Biochemist: The target is the flagella biosynthesis regulatory protein FliT from Pantoea: MSAHDDLVQGYQQLLKLSNTMLAQARDGLWDELVAAETTYVSRVMHLAGDRDASALPAALRLQLRPMLKQVMDNEVEIRQRLAARMEELRSLVQQTSQQQKVTHAYGRFSSQVLYPNDL

The starting minibinder is: SRLERYLDARREVFSILAGGDPRRAAEVEQANRDAEYTRHQLADLRTEQSYLRGAKRGGTAGREAVKEIYARF

Here is the predicted structure of the unmutated complex.
């Protein structure tokens, strides 16, 4: 395998991981997404360490650009879905806090679901 | 820091998209700022998911809250 094929394979692996992370975000697999980020960070750092990107041949840069464009577009959608998830969690925490305040203020309580099990 | 090393690495890798075009370079820099924010979001999400996982299994926080409610009987 040539040195250029090895380099392209590294970027292909990054794109594959990025696509997996997007699917995780779309499917609400948040624990998996959080775990995958560690690998994603490591792979980006590894690619940077191998070669100065400005020194790559122009033909190779043209080959890599659509792959990196897709990775960056994936990040945009992942970020949007993360923002929606964090807003969902904030609302659930706020709702739980209001239930506790009402319960405390009135003292006696015959039934209460403090925390929804469907999160 | 590790975050700074990561963001520097991102800048190097994604500079391939810029190709010397100032408008594309600005897009890459914006993506880098957004990546810093995403790192913070995922750290917050990790914390919240851990709390939810504990509460579902009857973890300490969930059990303490349930105990407080039912201790009034």

All structures and binding effects here come from computation rather than measurement.

Assume L17W is introduced into the binder. Is binding predicted to drop?

Structural biologist: No, it's predicted to rise. In helix 1, Leu17 lies against the target's Arg65, Leu68, Lys69 and Met72. Tryptophan keeps all but Leu68, and its broad ring plausibly covers those long side chains better. This candidate becomes the template, the design that further mutations are made on.

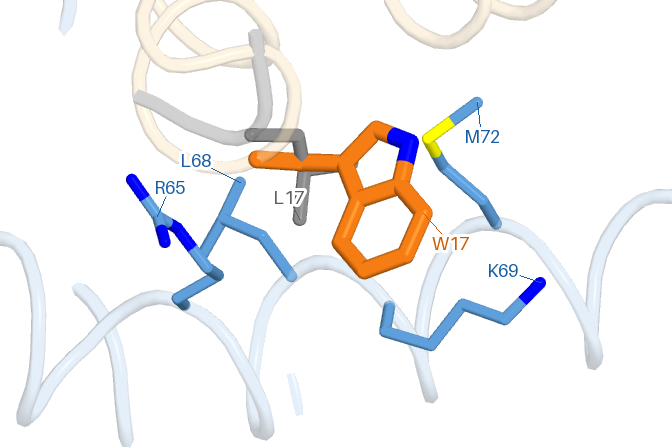
L17W, with the old side chain gray, the new one orange, and target Arg65, Leu68, Lys69 and Met72 blue. Each close-up shows one of several predicted models, with close polar atoms joined by dashes; a bond that most other predictions lack is treated as absent in the text.

Biochemist: Are R10I and D34Y together likely to harm binding?

Structural biologist: Yes, likely very harmful. Arg10 in helix 1 forms a salt bridge with target Glu75, and Asp34 in helix 2 forms one with target Arg79. Isoleucine instead meets target Val44, tyrosine merely rests against Arg79, and the binder shifts. Losing the charge pairs probably explains the decline, though neither mutation can be blamed alone. The template stays.

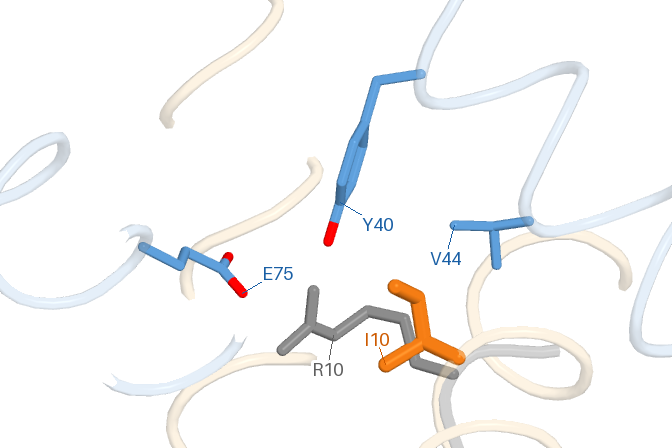
R10I with target Tyr40, Val44 and Glu75.

Biochemist: I'm tempted to drop R63Y from the panel. Would I miss a better binder?

Structural biologist: No, predicted binding is about the same. Arg63 in helix 3 only grazes target Gln100. Tyrosine lies against it and hydrogen-bonds to target Ser97, but the binder's Tyr70 loses Ser97, perhaps offsetting the gain. Arginine stays.

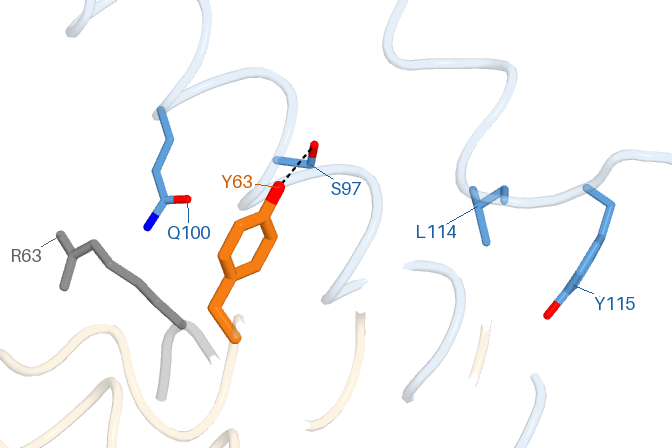
R63Y with target Ser97, Gln100, Leu114 and Tyr115.

Biochemist: Suppose the template carries Y70L. Does predicted binding fall?

Structural biologist: No, it's predicted to stay level. Tyr70 in helix 3 touches target Val93 and Ser97, while leucine keeps only Val93, suggesting that the serine contact matters little. The template keeps tyrosine.

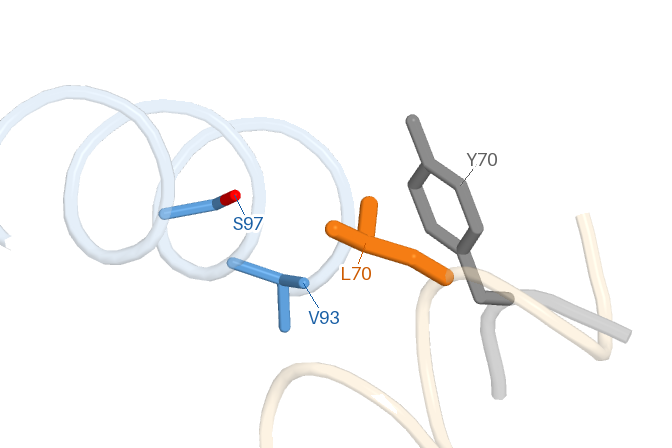
Y70L with target Val93 and Ser97.

Biochemist: Is R53Y likely to be harmful?

Structural biologist: No, likely neutral, and it isn't adopted. Arg53 in helix 2 pairs with target Asp31, whereas tyrosine finds no lasting partner. Among other adjustments, the binder's Gln49 gains a hydrogen bond to Asp31, which may compensate.

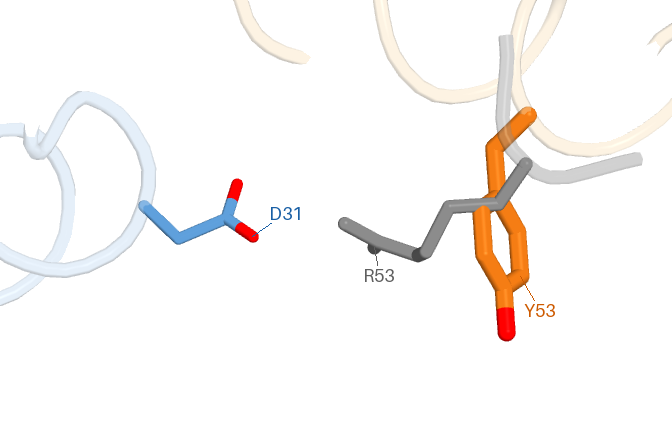
R53Y with target Asp31.

Biochemist: Would skipping R63L mean missing a better binder?

Structural biologist: No, it's expected to bind much like the template. Leucine replaces arginine's glancing contact with packing against target Thr96 and Gln100, but the binder shifts and its Tyr70 loses target Ser97. Arginine stays again.

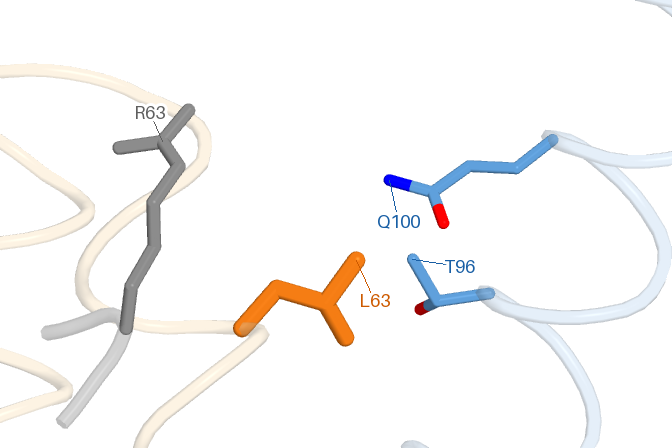
R63L with target Thr96 and Gln100, the old binder overlaid on the new pose.

Biochemist: Assume S15P goes in. Is binding predicted to weaken?

Structural biologist: No, it's predicted to hold steady. Ser15 in helix 1 brushes target Ala53, while proline makes no consistent contact. The binder's Glu12 loses target Asp52 and Ala53, though other contacts appear, including binder Val13 with target Tyr11. Proline often strains helices, but no net cost shows here. The template keeps serine.

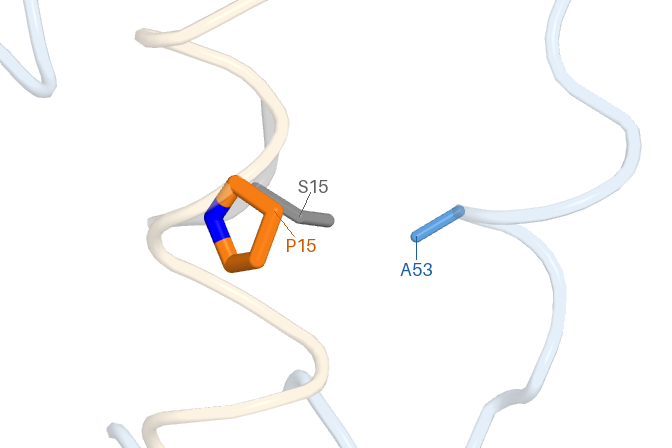
S15P with target Ala53.

Biochemist: Is V28A likely to hurt?

Structural biologist: No, likely neutral. Val28 in helix 2 sits against target Met72, which alanine scarcely reaches. The binder's Phe14 and Trp17 may already cover that methionine well enough. Valine stays.

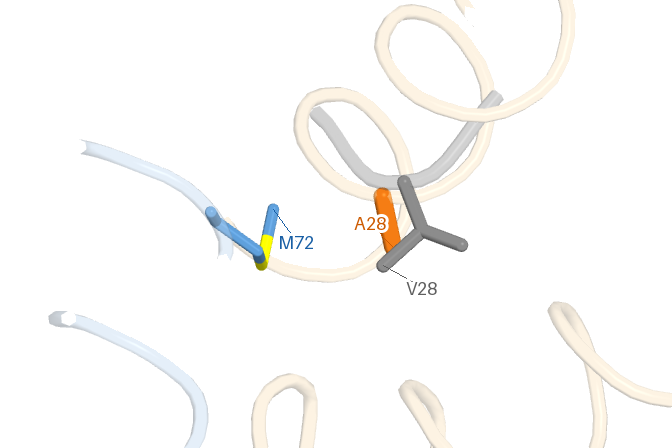
V28A with target Met72.

Biochemist: If I drop the candidate combining R63E and Y70L, do I lose a better binder?

Structural biologist: No, modelled binding is similar, so the template stands. Glutamate gives up arginine's faint contact with target Gln100, and leucine here touches target Val93 and Ser97, as tyrosine does. Both helix 3 positions appear tolerant.

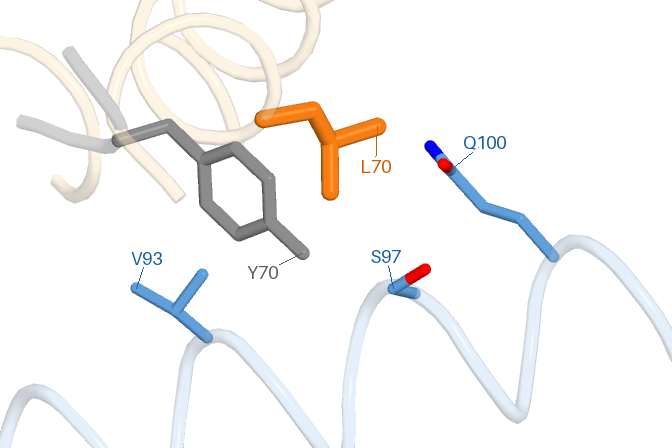
Y70L with target Val93, Ser97 and Gln100, the old binder overlaid on the new pose.

Biochemist: Assume Q41T and E48V are introduced together. Is binding predicted to drop?

Structural biologist: No, it's predicted to rise. In helix 2, Thr41 keeps glutamine's contact with target Leu82 and adds Met86, while Val48 rests on target Leu89 as glutamate does. Smaller, less polar side chains may suit this hydrophobic stretch, though neither mutation earns the credit alone. Contacts also change elsewhere: binder Tyr37 gains target Arg79, for instance, while binder Leu45 loses target Val34. Both mutations join L17W in the template.

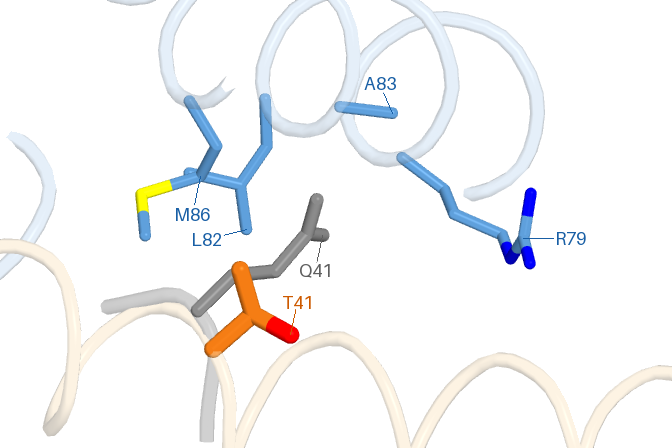
Q41T with target Arg79, Leu82, Ala83 and Met86.

Biochemist: Is E12R with Y37E likely to be harmful?

Structural biologist: No, likely neutral. In helix 1, Arg12 retains glutamate's contact with target Ala48 and adds a hydrogen bond to the backbone of target Gly49. In helix 2, glutamate loses tyrosine's contact with target Arg79. The effects may cancel or both be small, and neither mutation is kept.

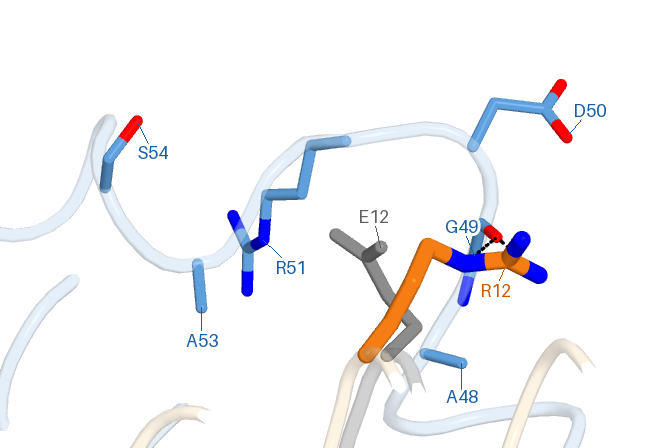
E12R with target Ala48, Gly49, Asp50, Arg51, Ala53 and Ser54.

Biochemist: Would leaving out W17Y with R24L cost me a better binder?

Structural biologist: No, predicted affinity is about equal. Like tryptophan, Tyr17 lies against target Lys69 and Met72, and its backbone hydrogen-bonds to target Arg65, so another aromatic ring seems to serve. Leu24 in helix 2 removes a positive charge near Arg65 but hardly reaches that residue. The template is unchanged.

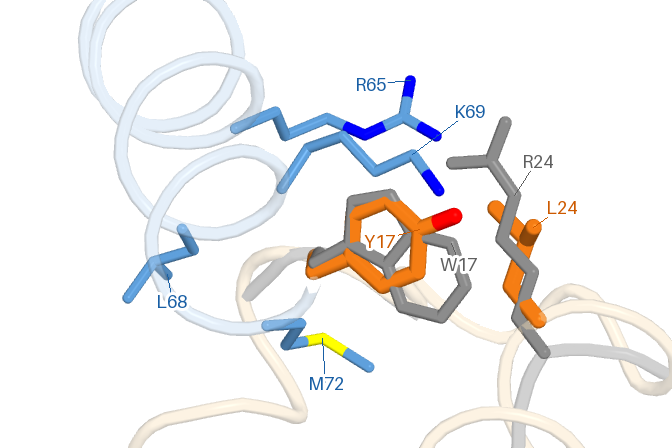
W17Y and R24L with target Arg65, Leu68, Lys69 and Met72.

Biochemist: Suppose R39Y is introduced. Is binding expected to fall?

Structural biologist: No, it's expected to stay level. This helix 2 position trades a salt bridge with target Glu37 for packing against target Val41. That and new contacts elsewhere, such as binder Thr38 with target Leu82, may make up the loss. Arginine stays.

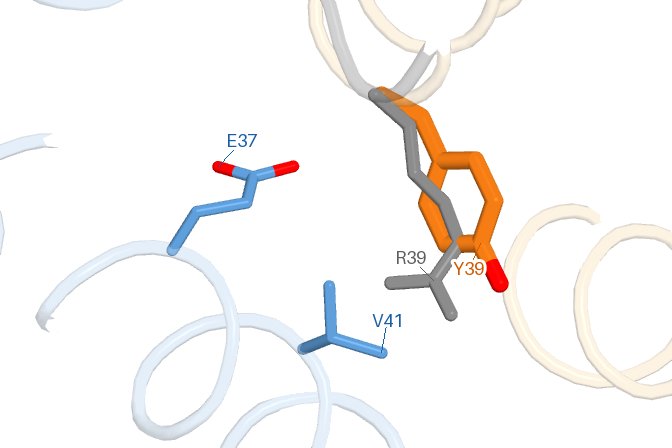
R39Y with target Glu37 and Val41.

Biochemist: Is R24Y likely to damage binding?

Structural biologist: No, likely neutral, and it isn't carried forward. Arg24 sits near the similarly charged target Arg65, which tyrosine only skims. As in the candidate with leucine here, removing the charge brings no clear benefit, so any repulsion is probably mild.

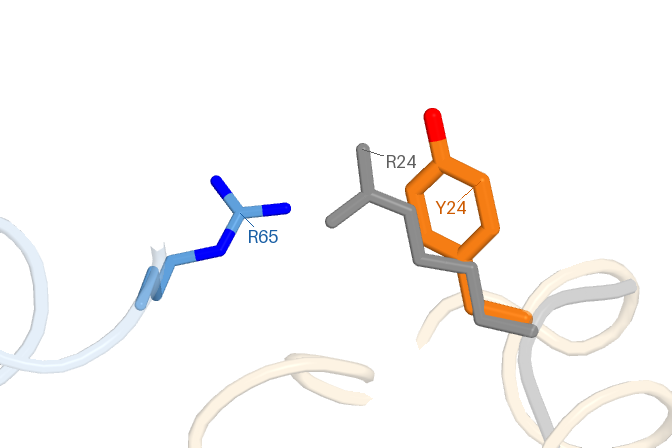
R24Y with target Arg65.

Biochemist: I'm tempted to drop E27R with V48S. Would I be overlooking a better binder?

Structural biologist: No, computed binding is about the same. Glu27 in helix 2 has only slight contact with target Lys69 and Met72. Arginine leans on Met72 and pairs with target Asp73, but brings positive charge near Lys69. Ser48 still touches target Leu89, so valine may not be essential. The template stands.

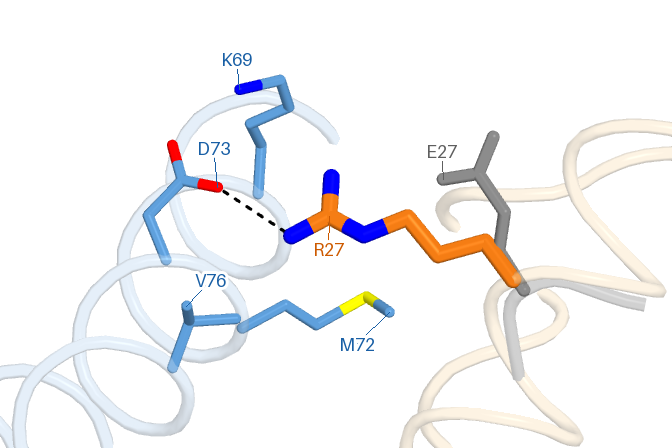
E27R with target Lys69, Met72, Asp73 and Val76.

Biochemist: Assume V13L and Y70W go in together. Is binding predicted to drop?

Structural biologist: No, it's predicted to stay level. Val13 in helix 1 touches target Leu47 and Ala48, whereas leucine reaches target Tyr11, Val44, Leu47 and Leu68. Trp70 adds target Leu89 but loses tyrosine's hydrogen bond to the backbone of target Met86. The contacts don't clearly explain why the extra packing gains nothing. Neither mutation is kept.

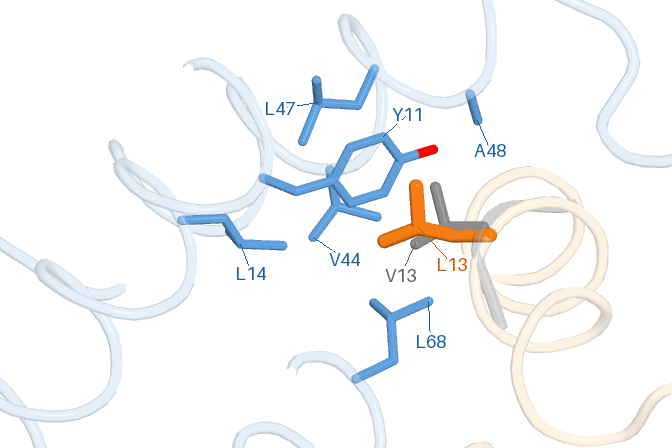
V13L with target Tyr11, Leu14, Val44, Leu47, Ala48 and Leu68.

Biochemist: Which design comes out best overall?

Structural biologist: The template with L17W, Q41T and E48V, which is predicted to bind far better than the starting design and has a confidently modelled interface: SRLERYLDARREVFSIWAGGDPRRAAEVEQANRDAEYTRHTLADLRTVQSYLRGAKRGGTAGREAVKEIYARF

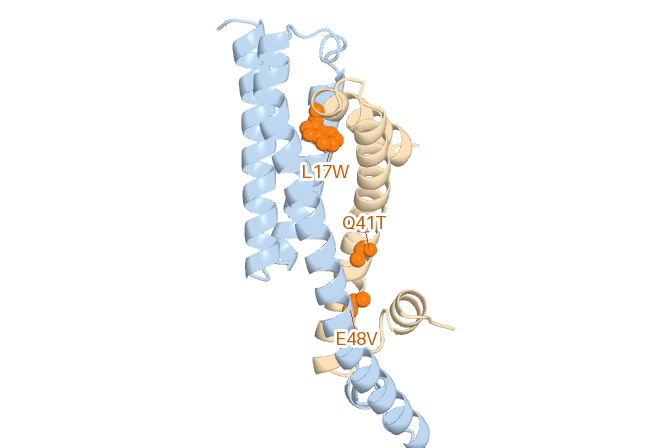
The whole final complex, with the target pale blue, the binder pale orange, and the side chains from L17W, Q41T and E48V as orange spheres.

Biochemist: So what does FliT want from a binder?

Structural biologist: The predictions favor hydrophobic helix faces supported by complementary charges. On binder helix 1, Tyr6 and Ala9 cover the target around Val44 and Met45, while Val13, Phe14 and Ile16 meet a patch that includes target Leu47, Leu68 and Val71. Binder position 17 favors an aromatic ring against target Lys69 and Met72.

On helix 2, Leu42, Leu45 and Leu52 supply nonpolar packing, and threonine at 41 with valine at 48 is favored over glutamine with glutamate beside target Leu82, Met86 and Leu89. Binder positions 24, 63 and 70 accept several side chains without predicted gain, so extra contacts alone aren't enough.

The salt bridge from binder Arg39 or Arg53 appears replaceable when changed singly. The change to avoid is replacing binder Arg10 and Asp34 together with uncharged, hydrophobic residues: the predictions favor keeping a positive charge opposite target Glu75 and a negative one opposite target Arg79.